Reshaping a nanobody against a molluscan phosphodiesterase

The target is a molluscan phosphodiesterase, possibly just one domain of it: MGNGSSFEQAKTVFLEINGKEEKIIFSRHTSSRDIHELIAQAANVNKHAIITLRDRNGAHVSVSPTMPQNTSANPYKVHAKDPPAPTGKI

The starting nanobody, numbered sequentially along its chain, is: DVQLVESGGGLVQPGGSLRLSCAASGRTLSKYANGWFRQAPGKEREFVVAISASGSTVDAVSLEGRFTISRDNAKNTVYLQINSLRPEDTAVYYCASPGNESRSDGFYLGNFAYWGQGTLVTVSS

Predicted complex (target, then binder):
């Protein structure tokens, strides 16, 4: 079979969203934009939402393919905010 | 109606290999991600390997690269090659596909909406 070994090890990231555990899976080749969209899908918010992840100590976790893998015991807490309201040019 | 049908399970000796198939109807698999999951008795279903619509693949780190996914678009079928089988690989293996098209190379596991009925793999001497 040979040539189909474009295999990439999955990174599983556990999220806590509104008190519920969610999981996303991606690789080092997944763009930060795609990861953001996965989190937005899991949080059921607009893909343009402002998303902040924090670990168990409250430290910020960047949304990127290099973000640390975690465990279900220590999920990243997700906070999602609507994008800033458009400033009306009234 | 979307249907996924797994086949190819059976009894295998440790160290052996097995190829599972997932034939799809009701959708064109190359437009969707597809994944393999497994569930051993008394355990939660776990992720094994997935292929994106664009053809990128990822597998679970704990499986040490022994599981390879591939796709045959002409047959609308996804395969799972399992090598160096161990007794702990004994499980029911499920093929799954998301409800919506996505070209993302990552996967939200909550999106997997269509599931096959599973095929049993038993690894024993």
């Amino acid at each position: 079979m040979g040539n189909g070994s474009s295999f990439e090890q999955a990174k599983t990231v556990f999220l806590e969203i509104n008190g519920k555990e969610e999981k996303i899976i991606f690789s080092r080749h997944t763009s930060s934009r795609d990861i953001h969209e996965l989190i937005a899908q899991a949080a059921n918010v607009n893909k343009h939402a402002i998303i902040t992840l924090r670990d168990r100590n409250g430290a910020h976790v960047s949304v990127s393919p290099t973000m640390p893998q975690n465990t279900s015991a220590n999920p990243y807490k997700v906070h999602a905010k609507d994008p800033p309201a458009p400033t009306g040019k009234i | 109606d979307v249907q996924l049908v797994e086949s190819g399970g059976g009894l295998v000796q440790p160290g052996g290999s097995l190829r599972l198939s997932c034939a799809a109807s009701g959708r064109t698999l190359s437009k969707y991600a597809n994944g393999w999951f497994r569930q051993a008795p008394g355990k939660e279903r776990e992720f094994v390997v997935a292929i994106s619509a664009s053809g990128s693949t990822v597998d679970a780190v704990s499986l040490e690269g022994r599981f390879t996914i591939s796709r045959d678009n002409a047959k609308n079928t996804v395969y799972l090659q399992i090598n160096s089988l161990r007794p702990e690989d004994t499980a029911v293996y499920y093929c799954a596909s998301p409800g919506n098209e996505s070209r993302s190379d990552g996967f939200y596991l909550g999106n997997f909406a269509y599931w096959g009925q599973g095929t049993l793999v038993t690894v024993s001497s």

Every structure and binding outcome here is computed, not measured.

The first trial, Thr57→Met in the nanobody's CDR2, greatly boosts predicted affinity. The threonine only grazes the target's Glu8, whereas the methionine lies against target Phe7 and shares a backbone hydrogen bond with Glu8. Framework residues Val49 and Ile69 also close on Phe7, so the longer, flexible side chain probably completes a hydrophobic nest for that ring. Met57 goes into the working design.

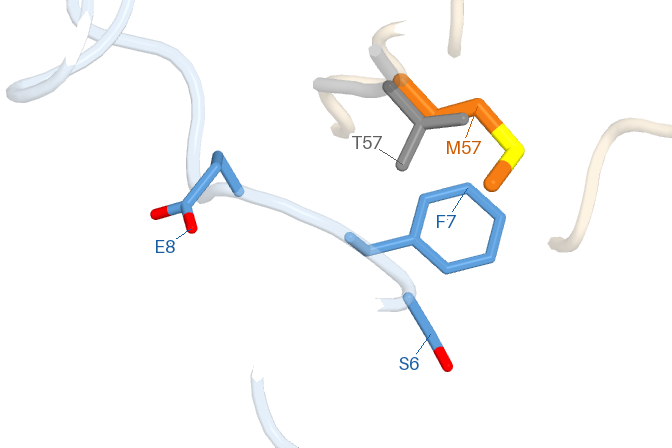
Thr57→Met beside target Ser6, Phe7 and Glu8, with the old side chain gray, the new one orange and target residues blue. Throughout, dashed lines are the polar contacts of just the one model drawn; the text follows the consensus of the predictions, so the two can differ.

Next comes Ser54→Gly + Leu109→Ile, and predicted binding improves. Position 54, in CDR2, has no lasting target contact with either residue. In CDR3, Ile109 does what the leucine did, pairing its backbone with target Lys23 and resting against Lys23 and Ile25. A β-branched residue may suit this strand-like pairing, but the contacts don't explain the gain or separate the swaps. Both are carried forward.

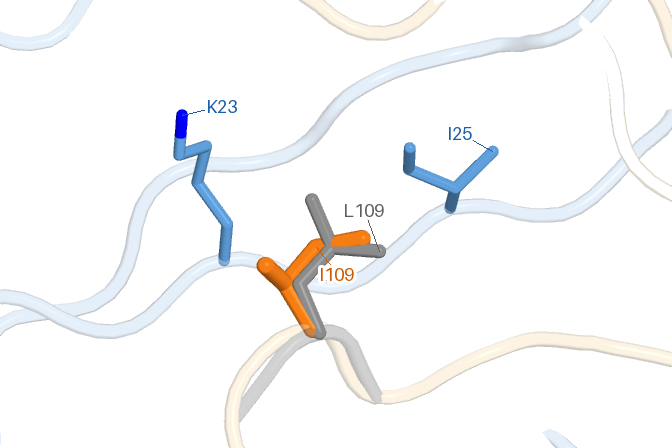
Leu109→Ile beside target Lys23 and Ile25.

Benchmarked against the working design, Ser52→Asn + Met57→Thr + Val58→Ile ranks lower for predicted binding. Position 52 stays off the target, and Ile58 covers target Glu8 and Ala10 as the valine did. Thr57 still reaches Phe7 but gives up Ser5, Ser6 and the Glu8 hydrogen bond. The nanobody's Val49 and Ile69 leave Phe7, and its Asp105 loses a backbone hydrogen bond to target Asp34. Losing the methionine is the likeliest cause, though it isn't isolated here. The swaps are dropped.

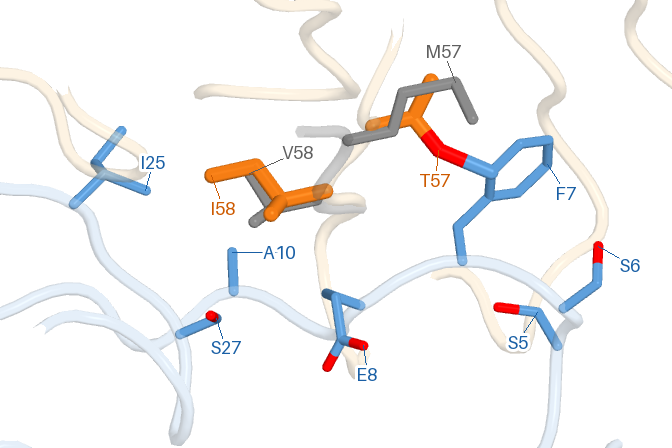
Val58→Ile and Met57→Thr, with target residues including Phe7, Glu8 and Ala10.

Val58→Ile + Asp105→Pro + Ile109→Ala is predicted to be a much weaker binder and is set aside. The complex can't be modelled reliably, so I can only reason from the old contacts. Proline constrains the CDR3 backbone where it bonds to target Asp34, and alanine removes most of the side chain lying on Lys23 and Ile25. Either could matter, and Ile58 may contribute too.

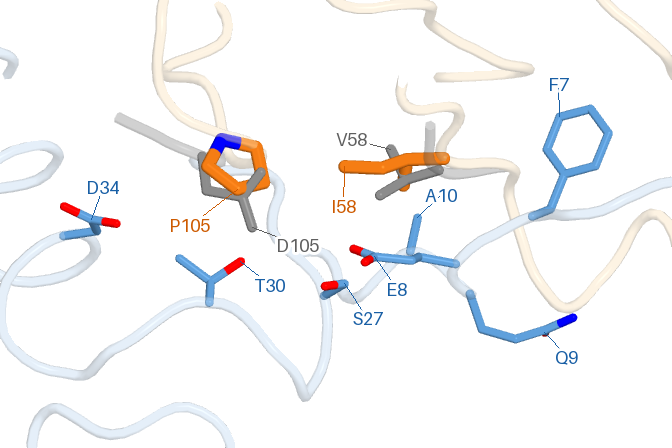
Val58→Ile and Asp105→Pro, with target residues including Glu8, Ala10 and Asp34.

The Asp59→Arg + Glu101→Tyr + Arg103→Gly combination sharply raises predicted affinity. Arg59, in CDR2, keeps the aspartate's contact with target Phe7 and its backbone hydrogen bonds to Glu8 and Ala10. In CDR3, Tyr101 brushes target Gln41 where the glutamate had no stable contact, and position 103 stays clear of the target. Shedding negative charge near an acidic surface might help, as might glycine's freedom in the loop, but no swap can be singled out. All three join the working design.

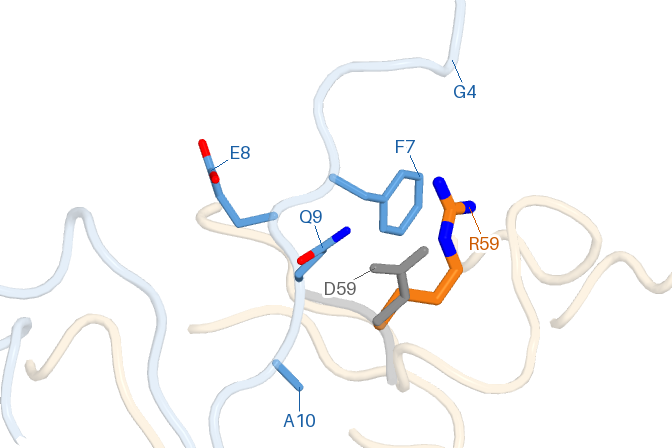
Asp59→Arg beside target Gly4, Phe7, Glu8, Gln9 and Ala10.

With Ser102→Thr, predicted binding deteriorates badly. The serine only skims target Gln41, and the threonine makes no lasting contact. The nanobody's Ser104 comes off target Leu38, while Tyr101 settles onto it. That is a large cost for one methyl group, and I suspect the branched side chain changes how CDR3 sits against the helix. Ser102 stays.

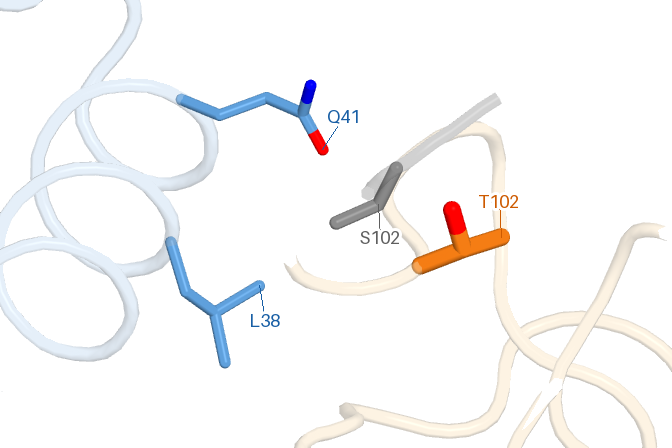
Ser102→Thr near target Leu38 and Gln41.

Against the working design, Ser104→Glu + Asp105→Phe ranks far lower in the predictions and is rejected. No dependable bound structure emerges. Ser104 normally sits against target Asp34 and Leu38, so a glutamate would bring both bulk and negative charge to an acidic spot. Phe105 would remove the like-charge pairing of Asp105 with Asp34, but any such relief fails to rescue the combination.

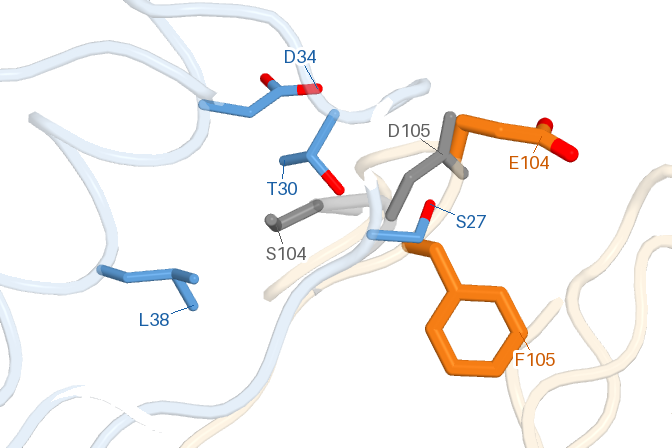
Asp105→Phe and Ser104→Glu near target Ser27, Thr30, Asp34 and Leu38.

Gly106→Pro gives a much weaker binder in the model. The glycine lightly touches target Ile25, Phe26, Thr30 and Leu38, while the proline holds no contact. The nanobody's Ser104 leaves Asp34 and Leu38, and Asp105 loses its hydrogen bond, with Tyr108 picking up Leu38 instead. The loop probably needs glycine's small size or backbone freedom at this turn, and Gly106 is retained.

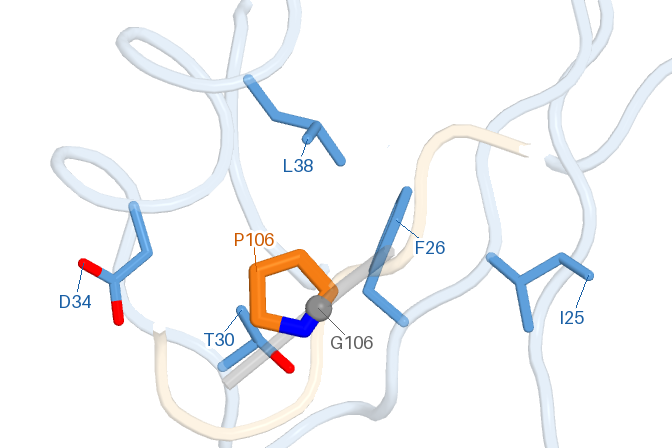
Gly106→Pro beside target Ile25, Phe26, Thr30, Asp34 and Leu38.

The Met57→Thr swap, now on its own, severely compromises predicted affinity. Threonine keeps the backbone hydrogen bond to target Glu8 but no longer lies against Ser6 and Phe7, and the nanobody's Val49 also loses Phe7. Since the hydrogen bond survives, the methionine's value seems to lie in packing around the aromatic ring. Met57 remains.

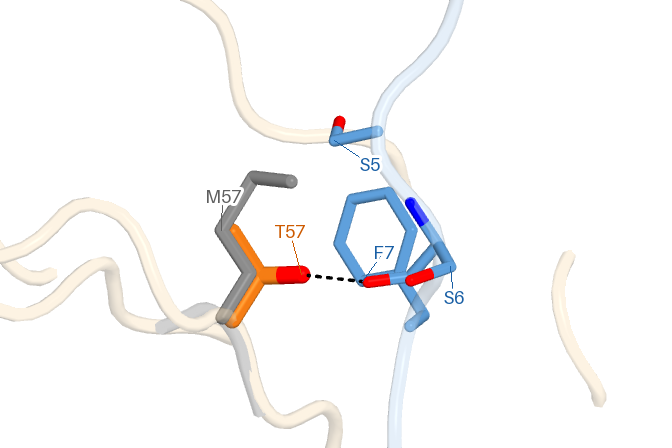
Met57→Thr beside target Ser5, Ser6 and Phe7.

For Gly106→Tyr + Phe107→Trp, predicted binding falls steeply, and the pair is discarded. The variant has no convincing placement on the target. In the working design, Phe107 rests on target Ile25 and pairs with its backbone, right beside the glycine turn. Enlarging both residues may overfill that space, though I can't apportion the loss.

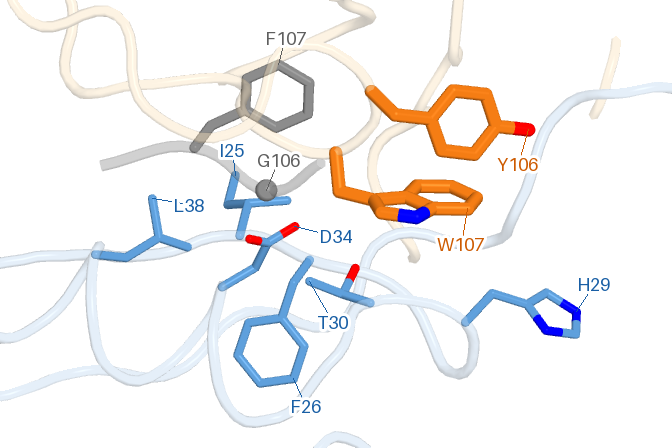
Phe107→Trp and Gly106→Tyr, with target residues including Ile25, Phe26, Thr30 and Leu38.

Gly110→Asp ranks far below the working design for predicted binding. The glycine barely meets target Glu22 and Lys23, whereas the aspartate makes a backbone hydrogen bond with Ile25, further along the strand. Meanwhile the nanobody's Ser104 loses Asp34 and Leu38, and Tyr108 loses Gln41. The loop appears to have slipped, perhaps because an acidic side chain fits poorly near Glu22. A new hydrogen bond is no guarantee of improvement, and Gly110 stays.

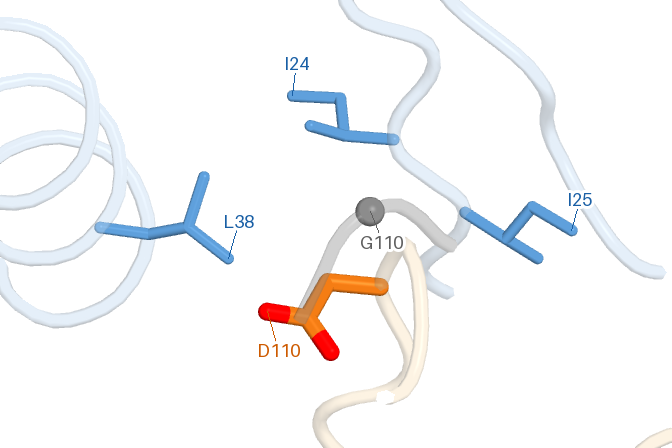
Gly110→Asp with target Ile24, Ile25 and Leu38.

Ser102→Tyr + Gly106→Ser is expected to bind much more weakly and is not kept. There is no trustworthy complex to inspect. Both swaps enlarge small nanobody residues lying close to the target, one by Gln41 and the other by Ile25 and Leu38. That fits the earlier single swaps at these positions, though either change might suffice here.

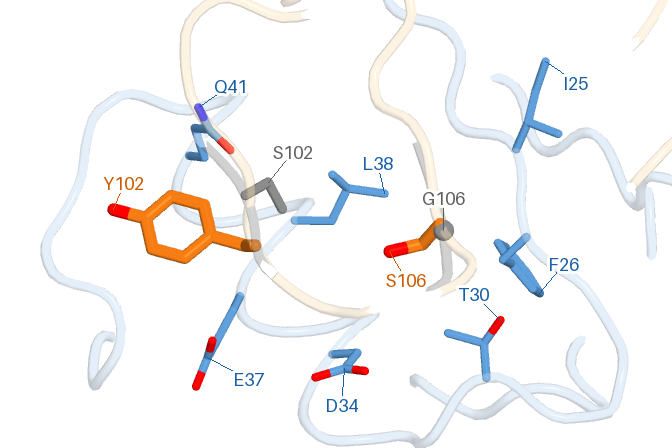
Gly106→Ser and Ser102→Tyr, with target residues including Ile25, Leu38 and Gln41.

The Asp105→Asn + Gly106→Ala + Phe107→Ile combination cuts predicted affinity drastically and is also dropped. Again the binding arrangement is uncertain. Asparagine would remove the charge next to target Asp34, but alanine adds a methyl at the turn and isoleucine takes away the ring over Ile25. Every replacement of Gly106 so far comes with a large loss, although only proline is tested alone.

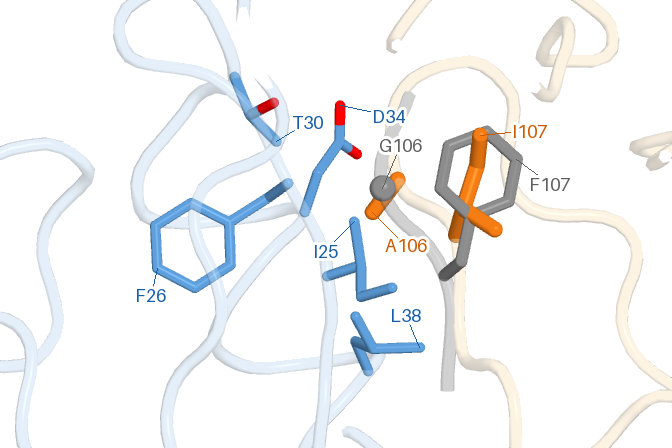
Phe107→Ile and Gly106→Ala beside target Ile25, Phe26, Thr30, Asp34 and Leu38.

With Val58→Leu + Ser104→Pro, modelled binding worsens greatly. Leu58 keeps target Ala10 but trades Glu8 for Phe26, and framework Phe47 comes off Ala10. Pro104 keeps Asp34 and Leu38 and adds Glu37, while the nanobody's Asp105 no longer sits close to Asp34. These contacts don't obviously account for so large a drop, though a disturbed CDR2 fit or a stiffer CDR3 could. Neither swap is adopted.

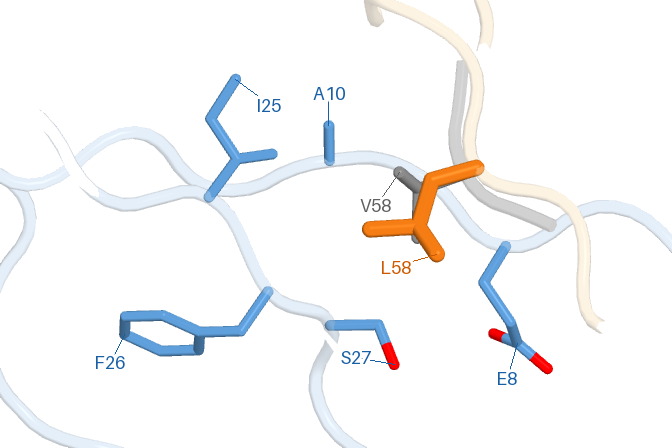
Val58→Leu with target Glu8, Ala10, Ile25, Phe26 and Ser27.

Compared with the working design, Asn100→Asp + Phe107→Arg + Tyr108→Arg ranks far lower for predicted binding. The nanobody docks differently, and none of the new residues holds a target contact. Phe107's hold on target Ile25 is gone, as are Tyr108's hydrogen bond to Glu22 and its packing against Glu22, Ile24, Gln41 and Ala42. Nearby acidic residues might seem to invite arginine, but this patch appears to prefer rings. The working design is unchanged.

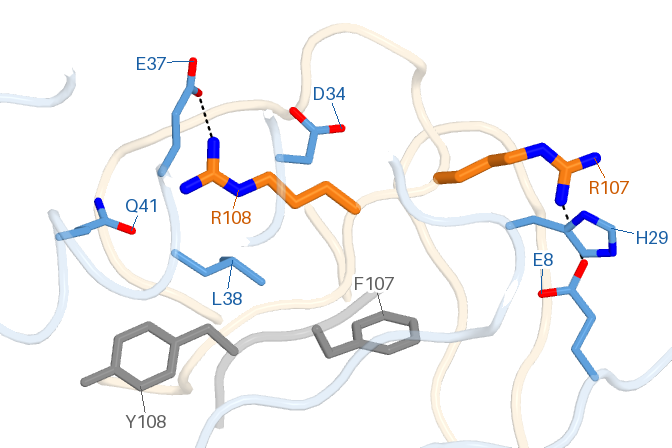
Tyr108→Arg and Phe107→Arg, with target residues including Asp34, Glu37, Leu38 and Gln41.

Tyr108→Leu makes a much weaker binder by prediction. Leucine touches the same target residues, Glu22, Ile24, Gln41 and Ala42, but cannot hydrogen-bond to Glu22, and the nanobody's Ser104 slips off Asp34. Hydrophobic bulk alone seems insufficient between this strand and helix. The hydroxyl, the flat ring or both probably matter, so Tyr108 stays.

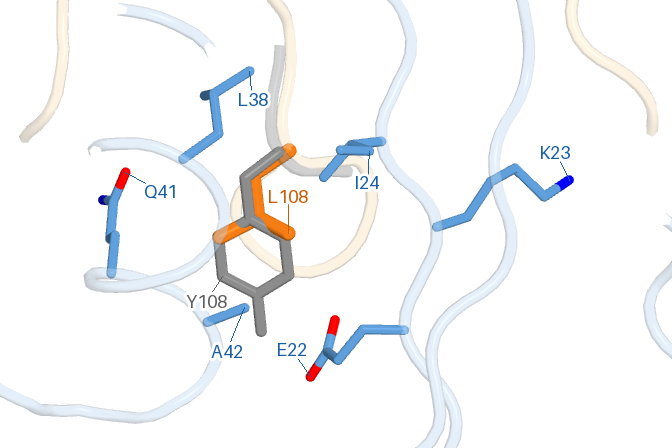
Tyr108→Leu among target Glu22, Lys23, Ile24, Leu38, Gln41 and Ala42.

The Met57→Thr + Arg59→Asp + Asn100→Tyr combination lowers predicted affinity and is left behind. Thr57 only grazes target Phe7 and Glu8, and framework Phe47 loses Ala10. Asp59 makes the same contacts as the arginine, and Tyr100 reaches target Gln41, which the asparagine did not. The loss is milder than with Met57→Thr alone, so something may be compensating, possibly Tyr100, but that swap is not tested separately.

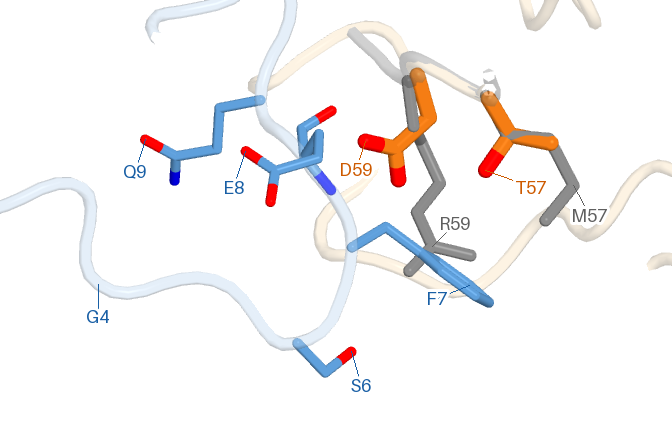
Arg59→Asp and Met57→Thr beside target Gly4, Ser6, Phe7, Glu8 and Gln9.

For Tyr101→His, predicted binding declines. The tyrosine's light touch on target Gln41 disappears, although the nanobody's Ser104 gains a hydrogen bond to target Glu37. So faint a contact hardly explains the result, and the larger ring may instead help support the loop. Tyr101 is kept.

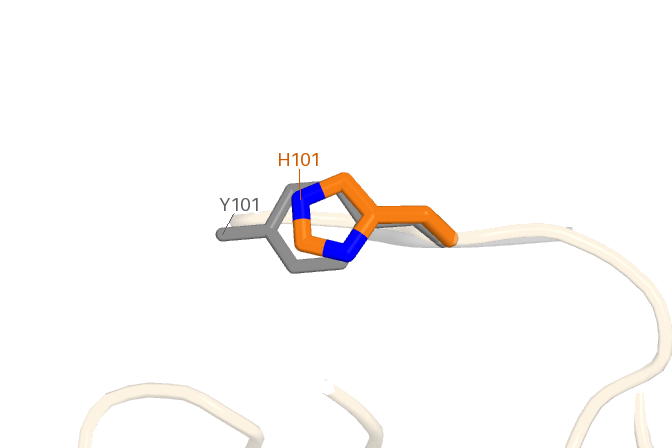
Tyr101→His, with no target residue close enough to be drawn.

The best design overall is therefore the one from the fifth trial, carrying Ser54→Gly + Thr57→Met + Asp59→Arg + Glu101→Tyr + Arg103→Gly + Leu109→Ile. It is predicted to bind far better than the starting nanobody, and its interface is modelled with confidence.

Its sequence is: DVQLVESGGGLVQPGGSLRLSCAASGRTLSKYANGWFRQAPGKEREFVVAISAGGSMVRAVSLEGRFTISRDNAKNTVYLQINSLRPEDTAVYYCASPGNYSGSDGFYIGNFAYWGQGTLVTVSS

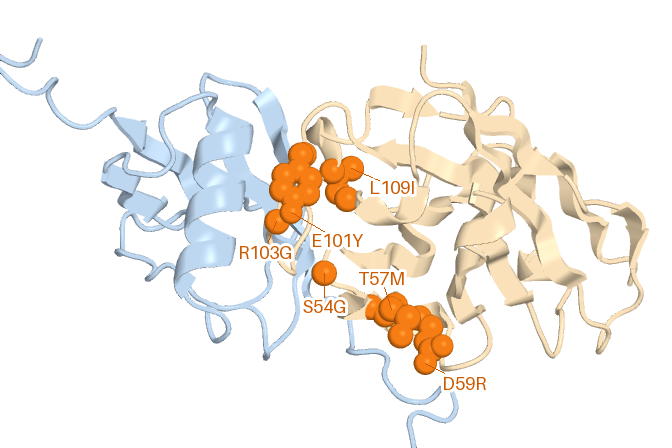
The whole final complex, with the target pale blue, the nanobody pale orange and side chains that differ from the start as orange spheres.

The predictions favor a binder that holds two stretches of this target by their backbone and packs hydrophobic side chains around them. Along target Phe7 to Ala10, CDR2 pairs through positions 57 and 59. Position 57 does best with a long, nonpolar methionine, which surrounds Phe7 together with framework Val49, Thr68 and Ile69. Val58 covers Glu8 and Ala10, with Phe47 on Ala10 and Ile25, and Val61 on Gln9. Arg59 belongs to a favorable combination, but its own contribution is unresolved.

Along target Glu22 to Ile25, the models favor backbone pairing from CDR3, with Phe107 and Ile109 lying over Ile25 and a tyrosine at 108 that bonds to Glu22 while reaching Gln41 and Ala42. Toward the helix bearing Asp34 and Leu38, they favor tyrosine over histidine at 101, small serines at 102 and 104, and Asp105's backbone hydrogen bond, despite the neighboring like charge. Glycine is preferred at 106 and 110.

What the predictions discourage is shortening Met57, replacing the aromatics at 107 and 108, and putting bulk, proline or extra acid into the close-fitting parts of CDR3. The evidence is firmest at 57, 101, 102, 106, 108 and 110, where single swaps isolate the effect.